# Reading a minibinder's interface with TsaE

The surface this binder covers is a set of β-strands and neighboring loops, where hydrophobic side chains lie beside charged ones and exposed backbone. It belongs to the tRNA threonylcarbamoyladenosine biosynthesis protein TsaE from Candidatus Saccharibacteria. The binder, 86 residues long, meets it with helices 1 and 3.

Target sequence: MIIAKLYVIITFMIIKGESSMKKLGKRLGDSLRGGEIIELIGDVGAGKTTLTRGIARSLGIEDTLQSPTFTISREYKGEKLRLVHYDFYRLNEPGIMADELDETLKDTNTVSVIEWSGAVEEVLPDNRIIIKILPVSNDENSRDVEITIPNTNDYIDFKMEEL

Starting binder: GDEEKALRRAQLEALVARLEGMIEDVENDKKITKKDRKDLLKDQRGTLDEMKEVLANDDLEDPGIVQKYSNKQTNQRLEFFQLARQ

A model of the two together, with the target as the first chain:
């Protein structure tokens, strides 16, 4: 079989509170080099946009970041890198977006953060970072976070002191 | 290679332990209906059995195998919380 020799490392952590979620985003952002694709998976209120704000802060983006649910995407210019924030909640099919998305995802000066990727999941590259933000039973302030890092992004540092 | 298979084995074993904890949460939950609990546990236990069989047979050549089961148990976990919220 001549499939790419991609493999992943999966790490689990408990994040306690909104401030800690933003710190996680900042820690991840500090490691980015450009070209990374970050898929965020979680229900409404999981903390996806809070994490993204942490990433944006690390990139030197001063704008208040909001999920672009109705505009599908919004781009922000950081100090060295561009951040494109996608929300595909309202998209049923990739359609013509597939070509435009592909161009953005290949841009080495861009970090792409993708929420609600359902409609585009099959067109996302396998070499992407996946962050799943799940609830914790009987603890509404905590999140069970799973981070999948492909070997092509092994320079990403998310080690955190206890939060 | 052999190192990659060993990594996939360790990661799949971690997913097994996590799913066992998620199953316990569903078993002990008092918010969802008996039918929803039964249906969800059937799915979770089926997934658990599949992972254990992969481990027992050393069926770890597929580089996507760990992500496959991570996705399955994640979707089951999200479904649980969505049902419990109603």

Every complex described here is a computed model, and every outcome is a prediction rather than a measurement. Each trial makes one mutation in the running best, initially the starting binder, and is compared with it.

## 1. S70E

Binder S70, in helix 3, hydrogen-bonds to target K132 and E146, and its backbone also bonds to K132. With glutamate here, predicted affinity falls sharply, and the model cannot place the binder reliably. The likely cause is the loss of a small hydroxyl that can both donate and accept hydrogen bonds. A negative charge near target E146 may add to the cost.

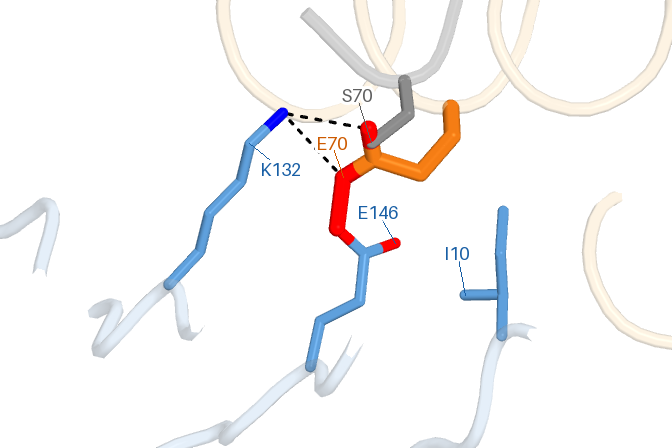
S70E with target I10, K132 and E146, showing the old side chain in gray, the new one in orange and target residues in blue. Dashes in these pictures mark polar contacts in a single prediction; the description keeps to bonds found in a majority of the models.

## 2. R18D

In helix 1, binder R18 lies against target F12 and forms a salt bridge with D144. Aspartate ranks far lower, and no dependable bound arrangement emerges. Arginine probably suits this spot because its long stem can cover an aromatic ring while its positive tip reaches a carboxylate. Aspartate is short and carries the opposite charge.

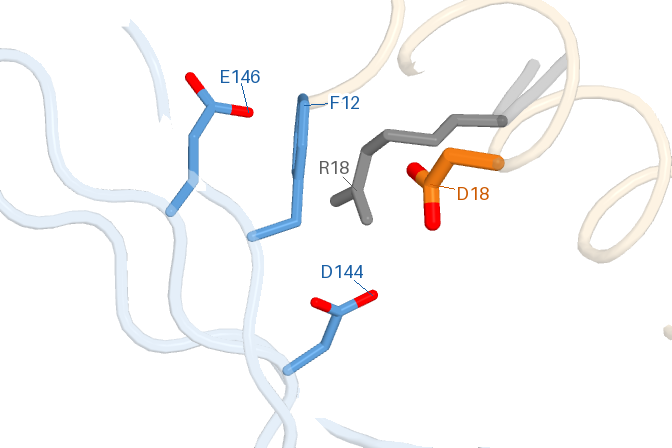
R18D beside target F12, D144 and E146.

## 3. S70A

This mutation removes only the hydroxyl from binder S70, the hydrogen-bonding partner of target K132 and E146. It is predicted to weaken binding greatly. Alanine merely grazes target I10, K132 and E146, and binder T74 loses contact with target L134. Since alanine adds neither bulk nor charge, the hydroxyl itself appears to matter.

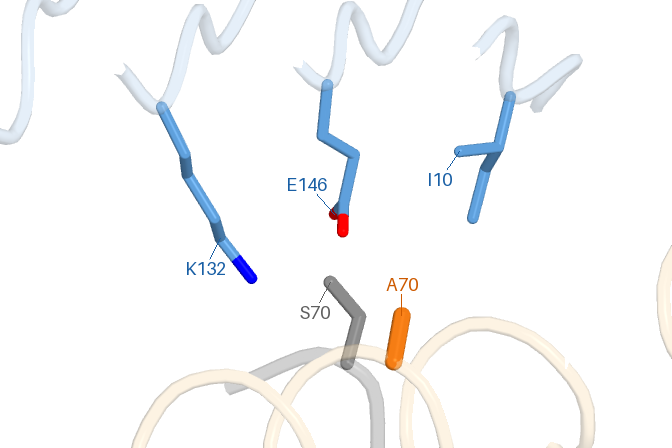
S70A near target I10, K132 and E146.

## 4. R77Y

Binder R77, in helix 3, rests against target L134. Replacing it with tyrosine leaves predicted affinity about the same, so the running best stands. The ring also rests on L134, and binder L7 gains contact with target I9. An aromatic face can apparently cover this leucine about as well as arginine's stem does.

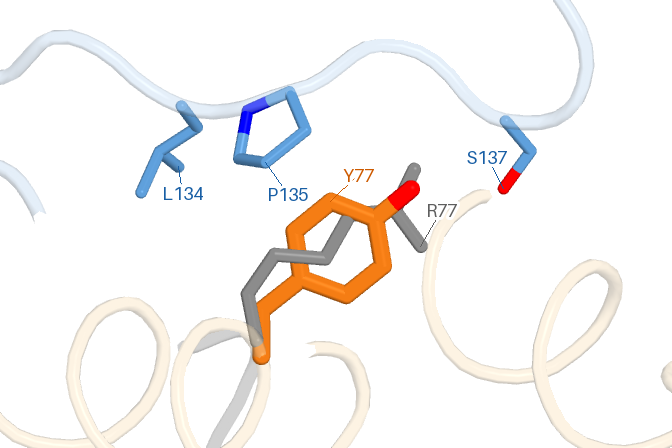
R77Y with target L134, P135 and S137.

## 5. L7I

Early in helix 1, binder L7 sits against target Y7. Its isomer isoleucine ranks higher, and L7I is carried into the running best. The contact with Y7 remains, and the gains appear nearby: binder R8 hydrogen-bonds to the backbone of target L6, while binder Q11 meets target I9 and bonds to the backbone of I10. The different branching may let the helix settle more favorably along this strand.

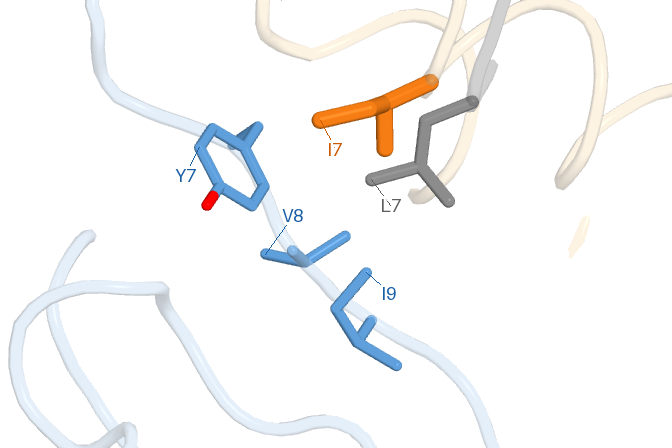
L7I alongside target Y7, V8 and I9.

## 6. L78W

Binder L78, in helix 3, makes a hydrophobic contact with target L134. Predicted affinity falls steeply when it becomes tryptophan. The ring lies against target D43 instead. Binder Q11 gains contact with target I10, and binder R77 with D144 and the P135 backbone, but binder R8 loses its bond to target L6 and binder R18 loses a salt bridge that the running best makes with E146. The larger side chain seems to shift the fit across both helices.

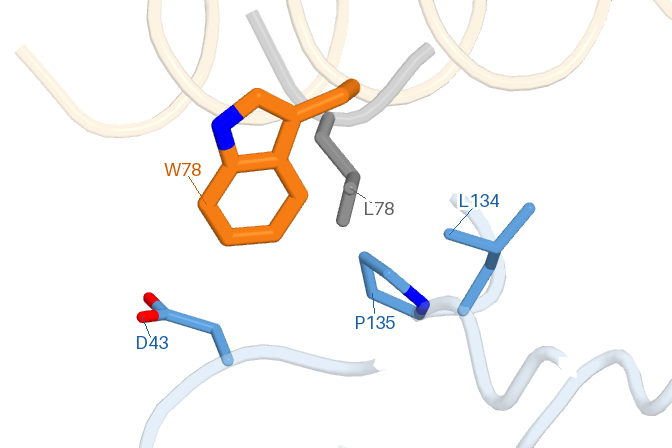
L78W among target D43, L134 and P135.

## 7. D25P

Binder D25, in helix 1, hydrogen-bonds to target S137 in the starting design but only brushes it in the running best. Proline here ranks about level and is not kept. It too just brushes S137, while binder R77 gains a salt bridge with target D144. Proline usually strains a helix, so the neutral result suggests that the modeled interface depends little on this position.

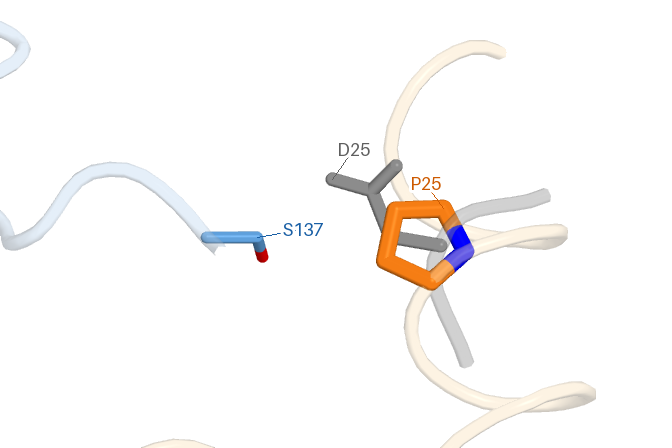
D25P next to target S137.

## 8. A14K

The methyl group of binder A14, in helix 1, hardly reaches target F12. Lysine is predicted to strengthen binding, and A14K joins L7I in the running best. The new residue hydrogen-bonds to the backbone of target I10. Its length probably explains the gain, since a flexible side chain ending in an amine can reach a strand carbonyl that alanine cannot.

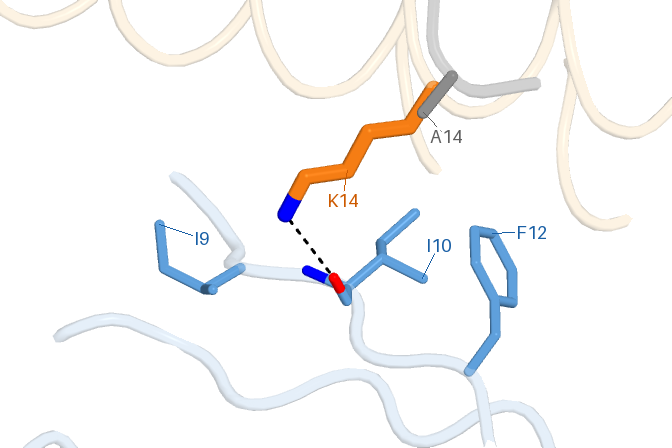
A14K with target I9, I10 and F12.

## 9. S70M

Methionine now replaces binder S70, which still hydrogen-bonds to target K132 and E146. The variant ranks much lower, and its position on the target is uncertain. Charged, small and long hydrophobic replacements have all fared badly here. The simplest shared explanation is that none reproduces serine's compact hydrogen bonding.

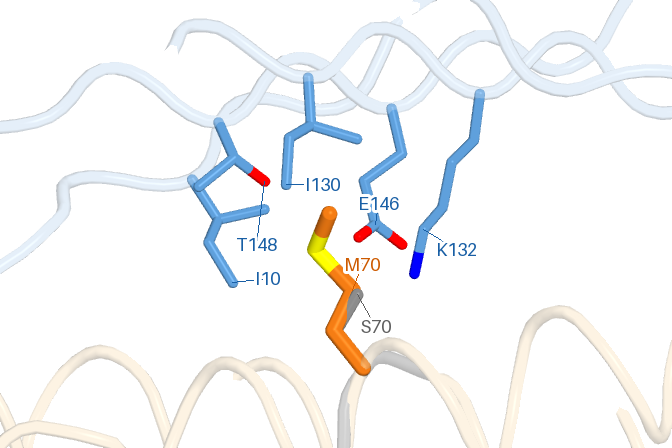
S70M laid onto the earlier design's pose, with target I10, I130, K132, E146 and T148.

## 10. R8H

Binder R8, in helix 1, hydrogen-bonds to the backbone of target L6. With histidine in its place, predicted affinity falls, and the running best keeps arginine. Histidine only skims target L6 and Y7. Although it can form hydrogen bonds, it is probably too short to make this one.

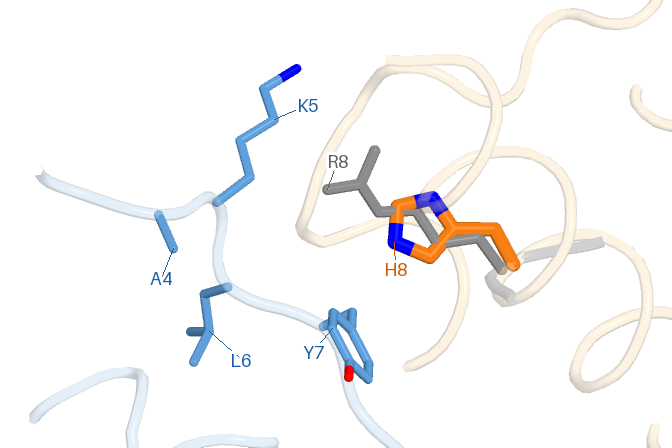
R8H near target A4, K5, L6 and Y7.

## 11. Q67W

In helix 3, binder Q67 leans on target I130. Tryptophan is predicted to weaken binding substantially, and the model finds no trustworthy placement for the binder. That leaves no new contacts to interpret. One possibility is that a broad, rigid ring cannot fit where the slimmer glutamine lies.

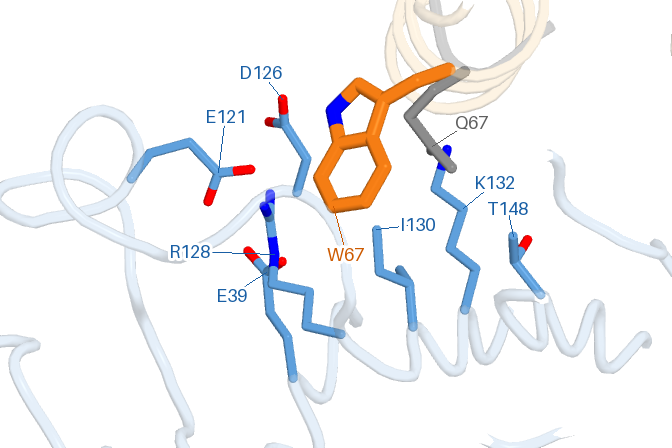
Q67W laid onto the earlier design's pose, with target E39, E121, D126, R128, I130, K132 and T148.

## 12. E4W

Binder E4, near the start of helix 1, lies against target K5 and Y7. The tryptophan variant ranks lower and is set aside. It touches the same residues, while binder R77 moves from target L134 to a salt bridge with D144. Glutamate's negative charge may suit the neighborhood of K5, although no salt bridge is modeled there and the contacts do not settle the cause.

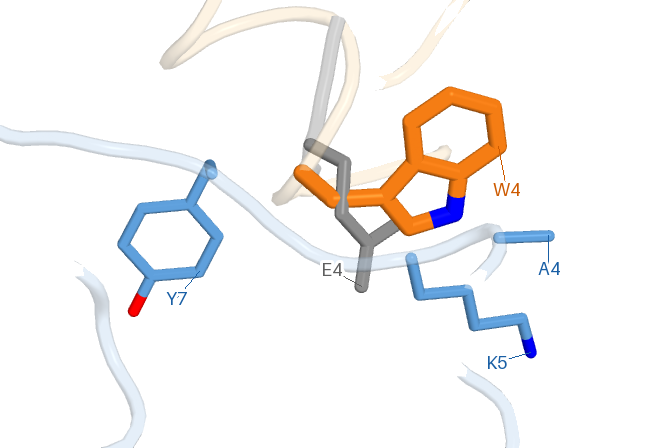
E4W beside target A4, K5 and Y7.

## 13. R18L

In the running best, binder R18 covers target F12 and forms salt bridges with D144 and E146. Changing it to leucine makes predicted affinity fall a long way. Leucine keeps the F12 contact but cannot pair with the acids. Binder K14 now also touches F12, and binder R77 bridges to D144, without making up the loss. Taken with R18D, this suggests that the position needs positive charge as well as hydrophobic contact.

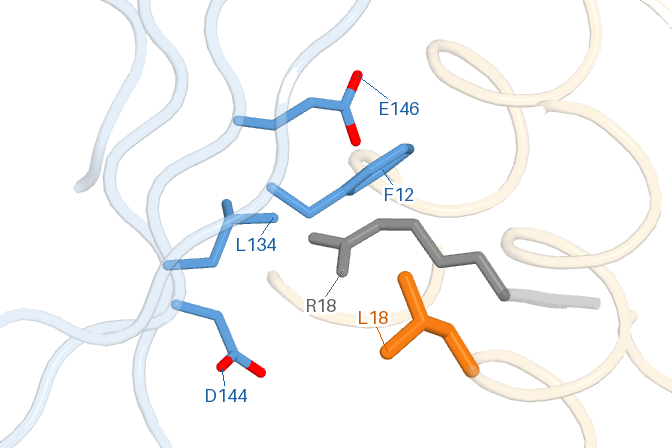
R18L with target F12, L134, D144 and E146.

## 14. R85L

At the far end of helix 3, binder R85 forms a salt bridge with target D43. Leucine here is predicted to weaken binding severely. It makes no lasting contact with the target. The charge pair probably anchors this end of the helix, a job that a shorter, nonpolar side chain cannot do.

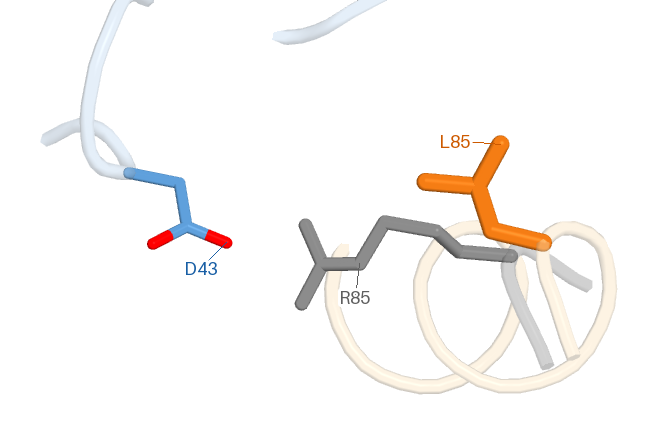
R85L and target D43.

## 15. L15I

Binder L15, in helix 1, nestles against target I10 in the running best. Isoleucine ranks lower, so leucine stays. The I10 contact survives, and binder K31, T74 and R77 gain interactions with target N138, L134 and D144, respectively. However, the salt bridges from binder R18 to target E146 and from binder R85 to target D43 disappear. Branching closer to the backbone may shift the helix, so the same swap that helps at binder position 7 can carry a cost here.

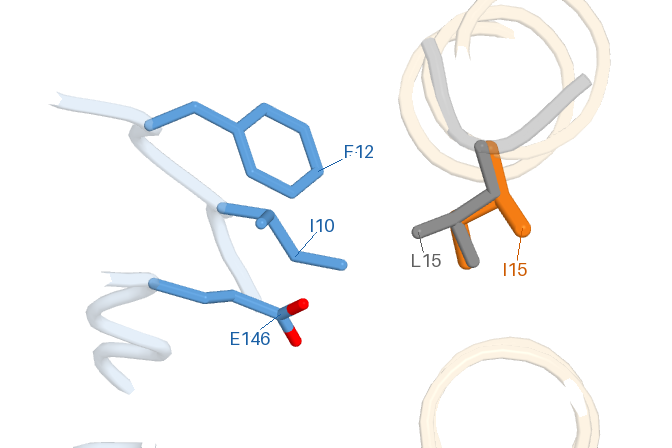
L15I near target I10, F12 and E146.

## 16. P63G

Binder P63 sits in the loop before helix 3, lightly touching target A4 and L6. Predicted affinity falls with glycine. The new residue makes only glancing contact with target I3 and L6, and binder R77 trades target L134 for a salt bridge with D144. Such faint local contacts explain little, but proline's rigidity may help position the following helix.

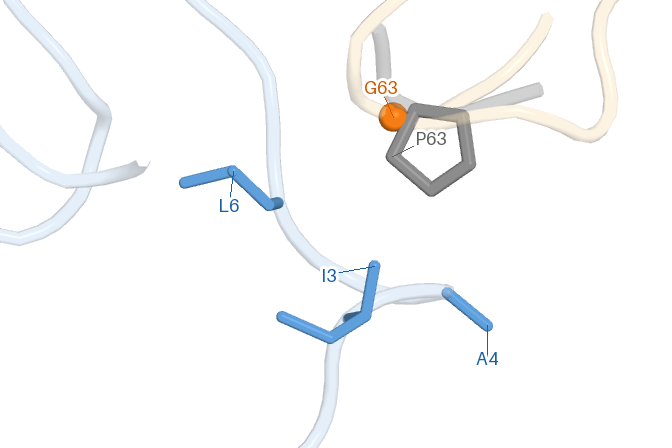
P63G with target I3, A4 and L6.

## 17. L15K

This trial puts lysine in place of binder L15, the hydrophobic partner of target I10. It ranks far lower, and the model yields no reliable complex. A charged amine is probably costly against this nonpolar side chain. Together with L15I, the result suggests that both leucine's shape and its hydrophobicity matter.

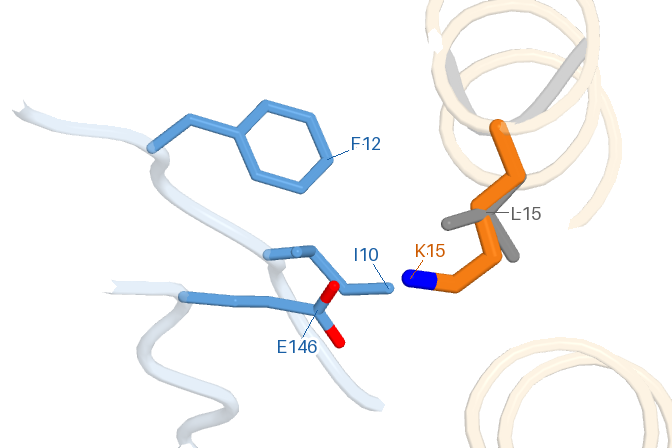
L15K laid onto the earlier design's pose, with target I10, F12 and E146.

## The final design

The best design overall is L7I+A14K. It ranks far higher than the starting binder, and its interface is modeled with confidence.

Final binder: GDEEKAIRRAQLEKLVARLEGMIEDVENDKKITKKDRKDLLKDQRGTLDEMKEVLANDDLEDPGIVQKYSNKQTNQRLEFFQLARQ

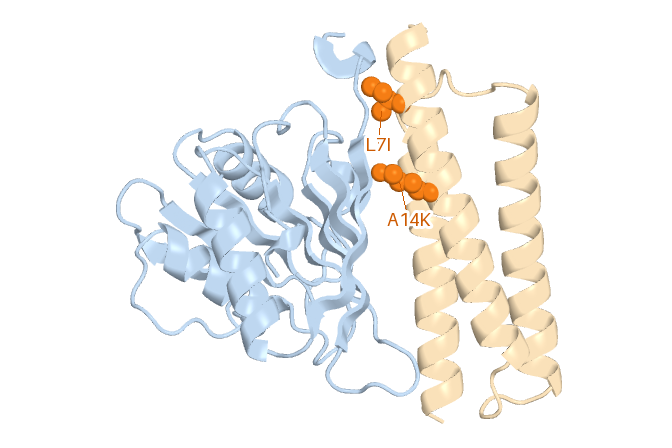
The whole final complex, with the target in pale blue, the binder in pale orange and side chains that differ from the start as orange spheres.

## What this target wants from a binder

Along helix 1, the predictions favor hydrophobic contacts paired with hydrogen bonds to the target's backbone. Binder position 7 prefers isoleucine against target Y7, while position 15 prefers leucine against I10. Long polar side chains, binder R8, Q11 and K14, reach the backbone at target L6 and I10. Binder R18 supplies both cover for target F12 and positive charge for D144 and E146.

Along helix 3, they favor a small hydroxyl at binder position 70 for target K132 and E146, leucine at 78 against L134, and arginine at 85 for D43. Binder V66, N71, T74 and F81 also contact the target but are untested. Positions 25 and 77 tolerate the one replacement tried at each.

The predictions argue against removing the serine at binder position 70 or the arginines at 8, 18 and 85, placing tryptophan at 4, 67 or 78, putting lysine at 15, or swapping P63 for glycine. A new contact alone is no sign of progress: the salt bridge from binder R77 to target D144 appears only in variants that rank level or lower. What the predictions favor is added contact along the target strand around I10, with the existing polar anchors kept in place.